The target was a flavin reductase like domain-containing protein.

Target sequence: MGCFATGVTVVTTHFEGQDYGMTCNSFNTVSLDPAMVLWSIRKASSSHDAFANAKGYTVNILAAEQADAAMRFTKGAHADRFAEVEVRRLESGRLILPEASAWFDCDINQIVSAGDHDILIGRVRAFASGEKMPLTYIGGKFVTLG

Starting minibinder: RFEYDVELRQEGDKIYVTVRRRESGEVVYAVELPYSDDPNSPDAYDGFLIILEFDDDGRVVRSAVFFDPRN

Here is the predicted structure of the unmutated complex.
Amino acid sequence: MGCFATGVTVVTTHFEGQDYGMTCNSFNTVSLDPAMVLWSIRKASSSHDAFANAKGYTVNILAAEQADAAMRFTKGAHADRFAEVEVRRLESGRLILPEASAWFDCDINQIVSAGDHDILIGRVRAFASGEKMPLTYIGGKFVTLG
Amino acid sequence: RFEYDVELRQEGDKIYVTVRRRESGEVVYAVELPYSDDPNSPDAYDGFLIILEFDDDGRVVRSAVFFDPRN
Repeated sequence: MGCFATGVTVVTTHFEGQDYGMTCNSFNTVSLDPAMVLWSIRKASSSHDAFANAKGYTVNILAAEQADAAMRFTKGAHADRFAEVEVRRLESGRLILPEASAWFDCDINQIVSAGDHDILIGRVRAFASGEKMPLTYIGGKFVTLG
Repeated sequence: RFEYDVELRQEGDKIYVTVRRRESGEVVYAVELPYSDDPNSPDAYDGFLIILEFDDDGRVVRSAVFFDPRN
């Protein structure tokens, strides 16, 4: 197989009154009670400055039914990305996708530069996980594994 | 709760991630991840996500690593 099967996430933040979100492909599912998240973002990303200057971020492991959401967070003006996506605002002021397979709300406590990426190290303040099958990305296409 | 330091070091075709307890300097998690400057390499990726779960002694009991491969 010329590629790995990867899970799909949406990472969000709230900064200066605006919501930001971007789709990230990631490797496979998590069944954890996590305390720490290390997430890298390219310095060239249009979202970088918002995430690097925000107080935190959420990670949303998308469910198999959420391929349209995955596509929405790859493009378009940041405010428009959320318009037709079910979201819930947490006490942190950040958004999660409640239909996601899992989500984690993180406060950033350290940022480490590594080449063309920054690594945003987050302490998990709240999380949830469910029984929905994760959305999977193989060979440049979204697929369902079950 | 414990405090941790995270160090990343890129050498050649790998990135080394090390997590230490701040007070003692003890390494509690370490991983080497594939990395390539060649955009056509299967090891090239846009980023990674690591999620760690710790026990009451500050040791890692579970982890997950995710990659976001380059197009």

All structures and outcomes here were computed, and none was measured.

The first step made the substitution L52I in the binder's fourth strand. L52 formed backbone hydrogen bonds with target A35 and M36 and rested against M36. Computed binding was essentially unchanged, so the starting design remained the baseline. Isoleucine kept the same contacts, although binder F66 lost touch with target V30. Main-chain pairing between strands can accommodate different side chains, which probably explained the tolerance.

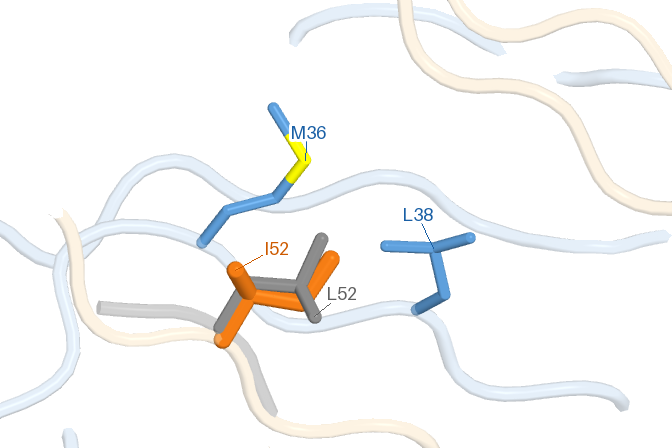
L52I is shown with the old side chain in gray, the new one in orange, and target M36 and L38 in blue. Here and below, any dashes link polar atoms that lie close in one sampled model; the text follows the consensus of the predictions, so the two can differ.

L52Y replaced the same leucine, beside target A35 and M36, with an aromatic residue. The calculation disfavored it, and leucine stayed. The complex could not be modelled with confidence, leaving no contacts to interpret. A rigid ring with a polar tip may have fitted poorly where an aliphatic chain had sufficed.

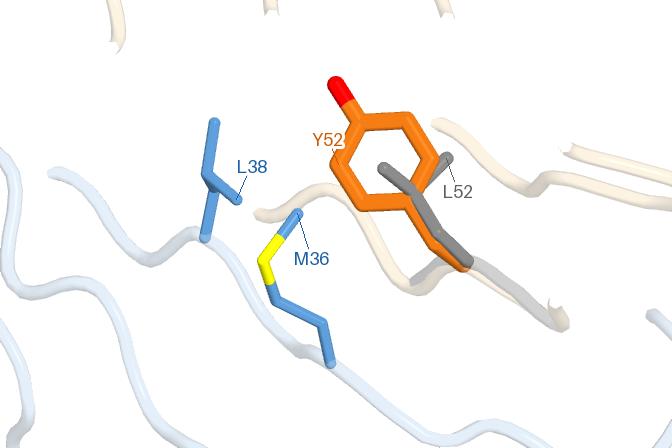
L52Y is shown with target M36 and L38.

Next, L52M put a flexible, unbranched chain in place of the leucine lying against target M36. The modelled interaction was about as strong as before, and the baseline stood. Methionine preserved the backbone bonds and the M36 contact and also reached target L38, while binder F66 again lost target V30. The position seemed to accept several nonpolar side chains of similar size.

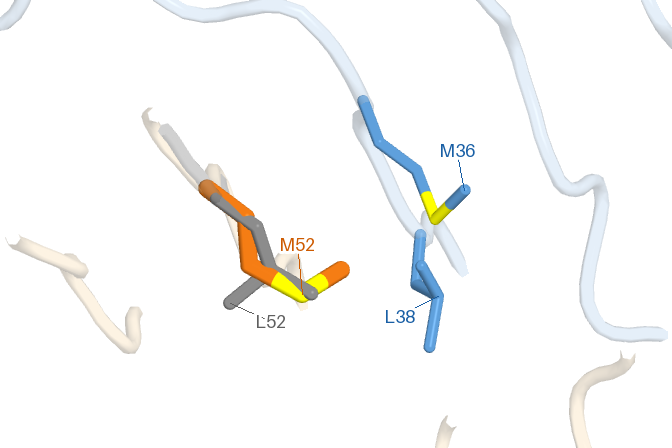
L52M appears beside target M36 and L38.

Y4L/F66G removed two aromatic rings from the binder. Y4, in the first strand, touched target M36, and F66, in the fifth, lay across target S26, N28 and V30. There was no clear predicted gain or loss, and the pair was dropped. L4 still met M36, whereas G66 only grazed target N25, S26 and F27. Binder A64 and P69 picked up target F27 and N25, respectively, which may have offset the lost ring contacts.

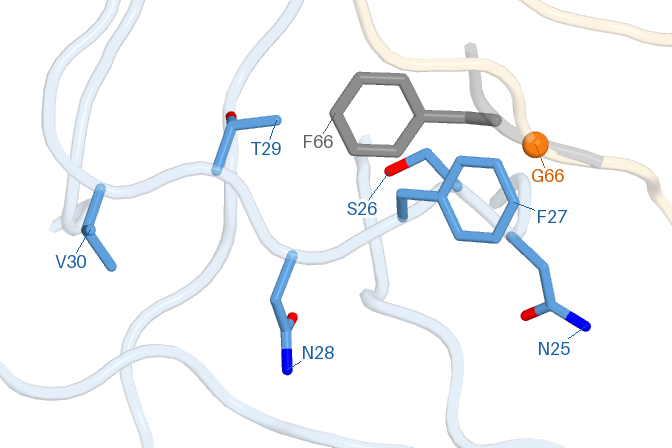
F66G is shown along target residues N25 through V30.

F66A, on its own, cut the ring that covered target S26, N28 and V30 back to a methyl group. Computed binding went up, and this design became the baseline. A66 touched target S26 and F27, and binder L49, I51 and A64 all gained contact with F27, although binder R70 lost its salt bridge to target D116. Removing the ring plausibly let the neighboring nonpolar residues settle closer to the target.

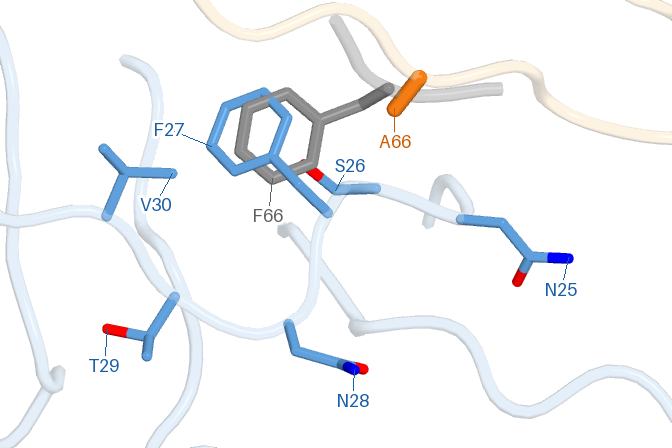
F66A is shown among target residues including S26, F27, N28 and V30.

Farther along the fifth strand, D68A removed an aspartate that hydrogen-bonded to the backbone of target N25. The result was a large predicted gain, and the substitution was carried forward. A68 made only faint contact with target M22, T23, C24 and W39, but contacts shifted elsewhere. Binder L8 traded target V112 for A114 and H117, and binder Q10 bonded to the backbone of target D116. Binder V6 and D46 lost hydrogen bonds to target Q110 and H117, respectively. A carboxylate is costly to withdraw from water, and in these fairly nonpolar surroundings its hydrogen bond may not have repaid that cost.

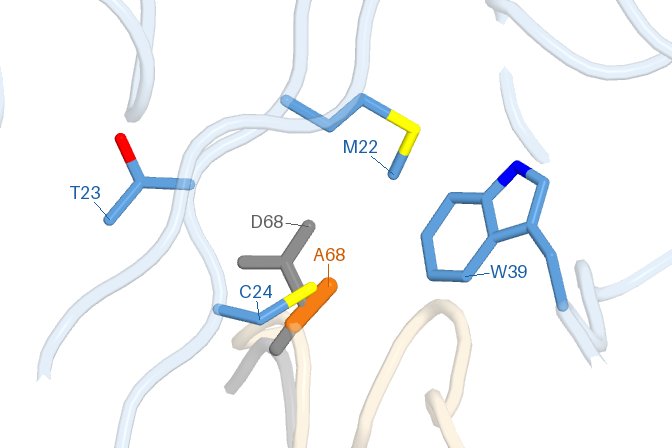
D68A is shown near target M22, T23, C24 and W39, with the old binder laid onto the new pose.

I50W enlarged a fourth-strand residue that both paired with the backbone of target L38 and leaned against it. The modelled interaction got weaker, so isoleucine was retained. Tryptophan kept those contacts and reached target S40. Binder F48 and L49 gained contacts, but binder L8 and I15 lost target H117, and binder V17 lost target I119. The bulky indole may have pushed that part of the binder away.

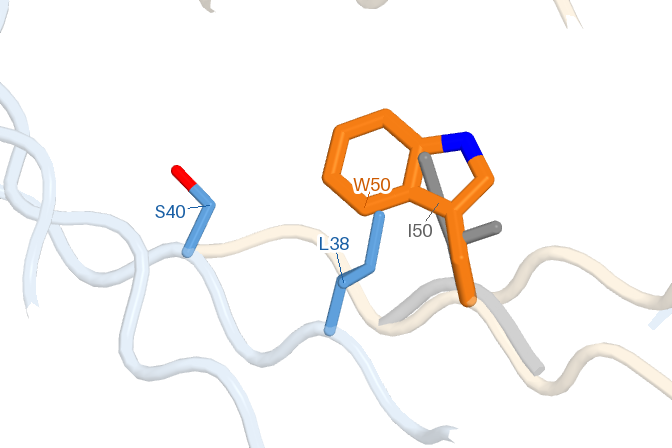
I50W appears with target L38 and S40.

The following step introduced two histidines, D37H/A66H. Binder D37 sat in a loop near the similarly charged target D116, while A66 by then touched target C24 and S26. Computed binding went down, and neither was kept. H37 had little contact with D116, and H66 spread over target T9, C24, N25 and S26. A ring at position 66 may have crowded the site again, outweighing any relief of charge repulsion, though the two effects were not separated.

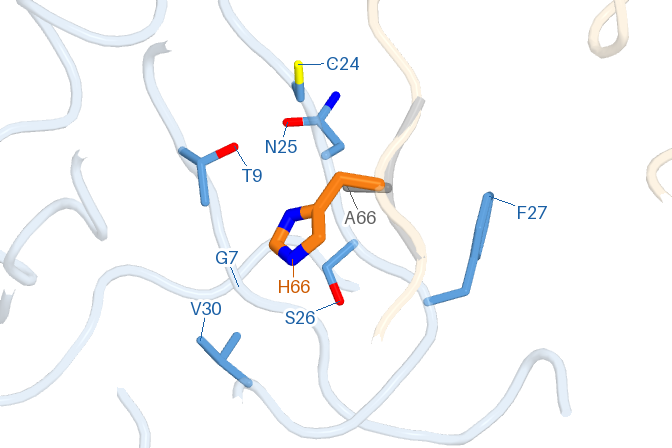
A66H is shown among target residues including T9, C24, N25 and S26.

P69Y changed a fifth-strand proline that only brushed target T23 and N25. The calculation had no real preference, and proline stayed. Tyrosine merely skimmed N25, suggesting that the added bulk found little target surface to use.

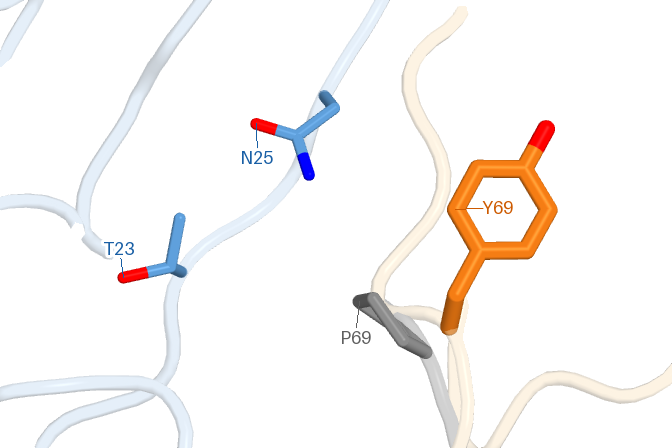
P69Y is shown near target T23 and N25.

L49Q/L52H made two fourth-strand leucines polar. L49 lay against target W39 and V59, and L52 against target M36. This pair was strongly disfavored by the calculation and was discarded. Q49 hydrogen-bonded to target T9 and kept W39 but lost V59, while H52 retained its backbone bonds and shifted from M36 to target L38. The new hydrogen bond probably could not compensate for placing polar groups on a hydrophobic surface, although either substitution could have dominated.

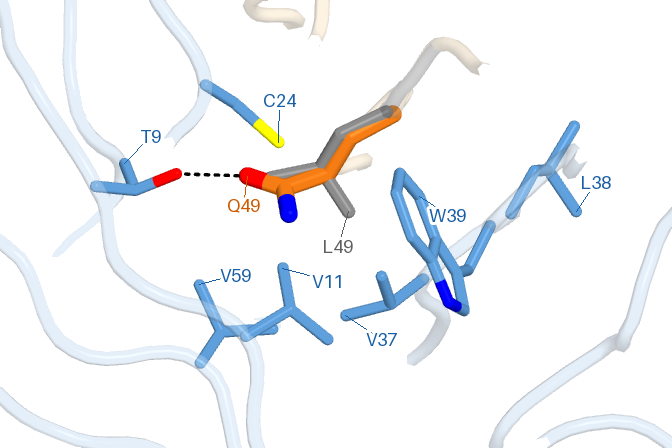
L49Q is shown among target residues including T9, W39 and V59.

Y35H/Y45H altered two loop tyrosines of the binder. Both touched target H117, and Y35 also met target R42 and hydrogen-bonded to target D116. Computed binding held roughly level, leaving the baseline as it was. H35 stayed in marginal contact with D116 and H117, and H45 with R42 and H117, while binder F48 gained H117. The loop contacts apparently contributed little or were readily replaced.

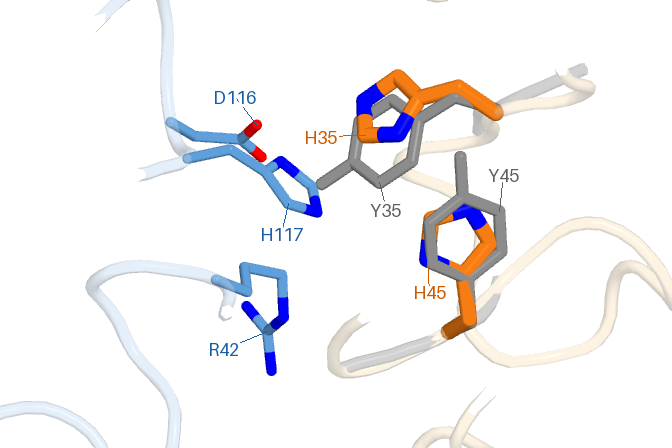
Y35H/Y45H appears with target R42, D116 and H117.

I50N/F54I returned to the fourth strand, where I50 adjoined target L38 and F54 covered target A35 and M36. The modelled interaction got stronger, and both substitutions entered the baseline. Each new residue kept its predecessor's partners. Elsewhere, binder V6 reached target I119, binder L49 reached target V11, and binder R22 hydrogen-bonded to target Q110, while binder Q10, I15 and V17 lost contacts. The local contacts did not explain the gain, and neither substitution could be credited alone.

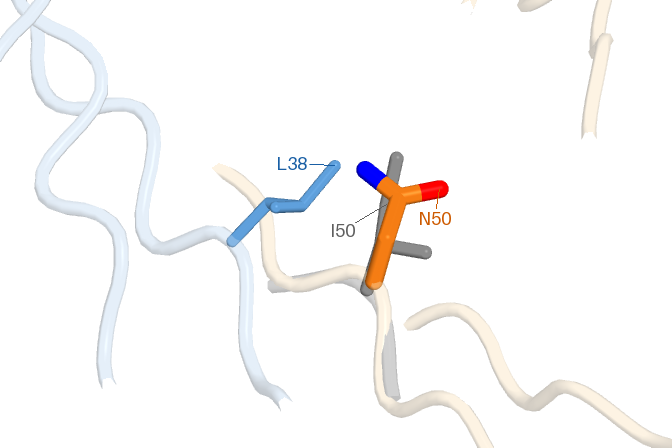
I50N is shown beside target L38.

A66L lengthened the binder alanine that, in this baseline, touched target C24. Predicted binding hardly moved, and alanine was kept. Leucine contacted target T9, C24, N25 and S26. Binder I51 and N71 gained target P34 and K75, respectively, while binder L49 lost target V59. Position 66 thus had room for more than a methyl group, so the earlier difficulty may have been aromatic shape more than size alone.

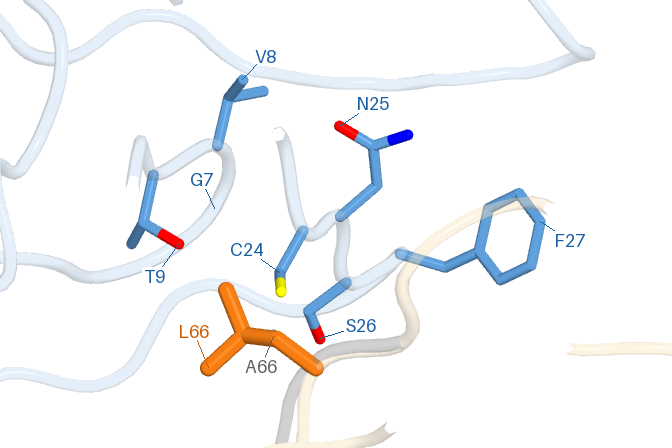
A66L is shown with target residues including T9, C24, N25 and S26.

R62K/F67D changed two fifth-strand residues. R62 rested on target L32, and F67 paired with the backbone of target N25 while touching target F27. Computed binding fell sharply, and the pair was rejected. K62 kept L32 and added a hydrogen bond to target S31. D67 kept the backbone pairing but lost F27, and binder A66 lost target C24. Exchanging a hydrophobic ring for a charge seemed the likelier cause, though it was not tested alone.

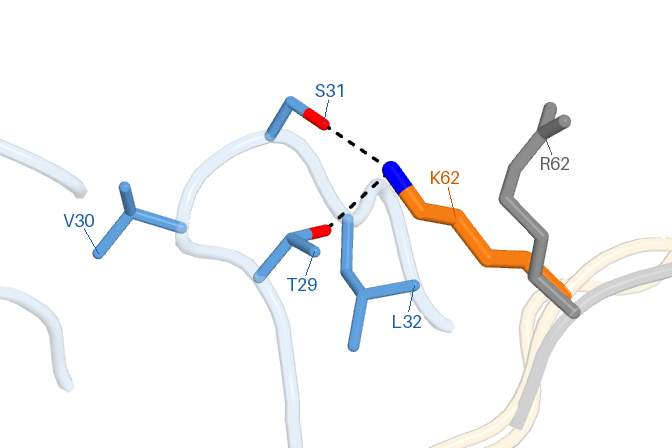
R62K is shown near target T29, V30, S31 and L32.

Near the binder's N terminus, F2Y added a hydroxyl to a residue linked to target R123 by a backbone hydrogen bond. The calculation treated the two designs about equally, so F2 remained. Tyrosine made the same bond, as might be expected of a contact involving the main chain.

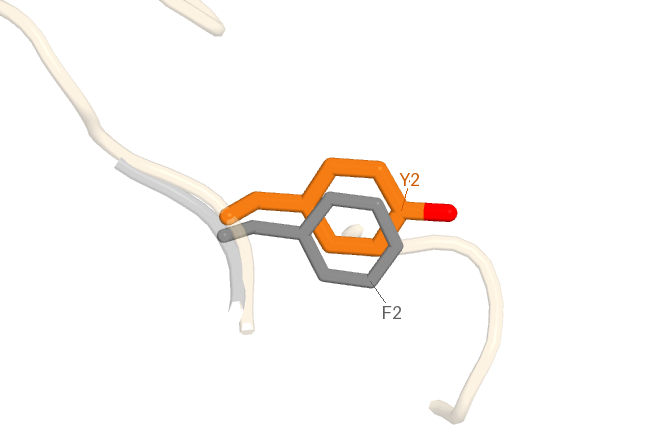
F2Y is shown with no target residue close enough to be drawn.

Q10H replaced a first-strand glutamine that now had only glancing contact with target D116. The modelled interaction stayed much the same, and so did the baseline. Histidine was similarly remote from D116, consistent with a peripheral position.

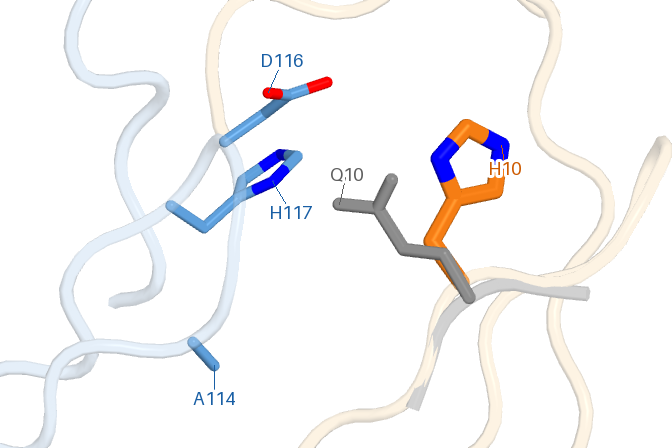
Q10H appears with target A114, D116 and H117.

N50W placed tryptophan where the binder's asparagine touched target L38 and paired with its backbone. A predicted loss followed, and asparagine stayed. W50 kept L38 and again reached target S40, while binder L49 exchanged target C24 for V37, among other shifts. Tryptophan had now been disfavored against both isoleucine and asparagine, suggesting that size mattered more here than polarity.

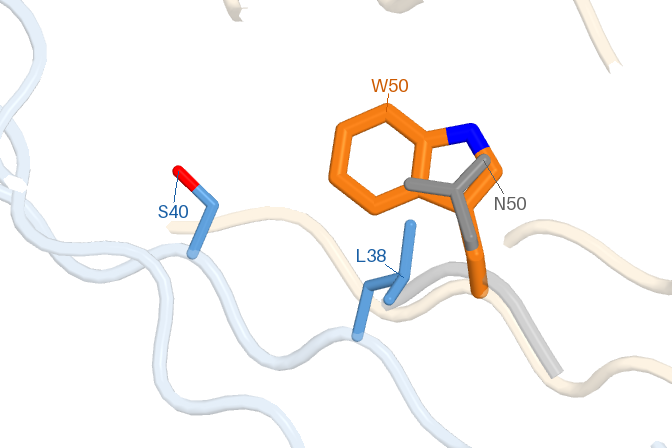
N50W is shown with target L38 and S40.

D46N/F67I removed a charge and a ring. Binder D46 formed a salt bridge and a backbone bond with target R42 and touched target S45, while binder F67 engaged target N25 and F27. The modelled interaction became much weaker, and the baseline was retained. N46 kept the backbone bond and S45 but lost the salt bridge, and I67 still met both N25 and F27. Binder R22 also lost its bond to target Q110. The missing charge pair, a poorer fit against F27, or both could have been responsible.

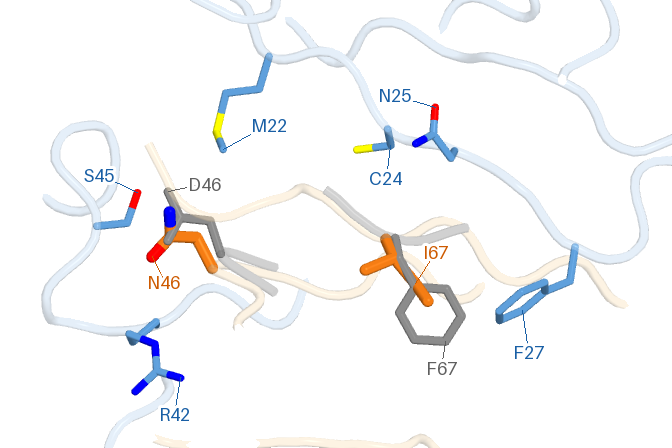
D46N/F67I is shown with target residues including N25, F27, R42 and S45.

The best design overall carried I50N/F54I/F66A/D68A and was strongly favored over the start by the calculation, with a confidently predicted interface.

Final sequence: RFEYDVELRQEGDKIYVTVRRRESGEVVYAVELPYSDDPNSPDAYDGFLNILEIDDDGRVVRSAVAFAPRN

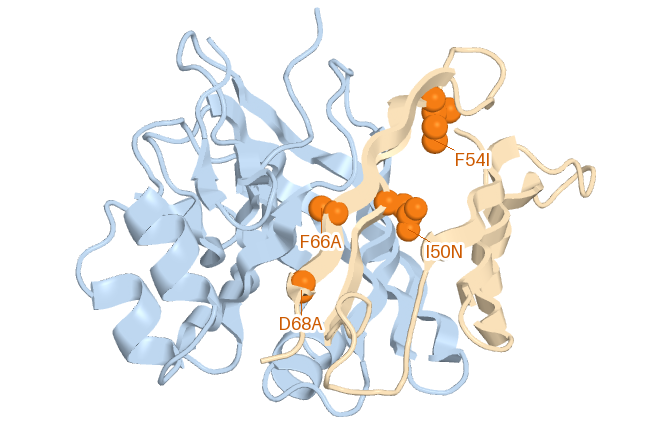
The whole final complex is shown with the target in pale blue, the binder in pale orange, and side chains that differ from the start as orange spheres.

Taken together, the predictions favored a binder whose fourth strand paired with the target backbone, with binder positions 46, 48, 50 and 52 facing target R42, S40, L38 and A35 with M36. Binder F67 added backbone pairing with target N25. Nonpolar side chains filled in around these bonds: binder L49 against target W39 and V59, binder I51 against target V37 and F104, and binder V6 and L8 near target I119. Leucine, isoleucine or methionine served at binder position 52, and N50 with I54 was favored as a pair.

On the fifth strand, the predictions favored alanine over aspartate at 68, the largest single gain, and alanine or leucine at 66. They also supported keeping the binder's acidic D46 opposite target R42, its aromatic F67 against target F27 and its hydrophobic L49, though that evidence came only from paired substitutions. The choices to avoid were tryptophan at 50, tyrosine at 52 and probably aromatic rings at 66, while the substitutions tried at binder positions 2, 10, 35, 45 and 69 made little difference to computed binding.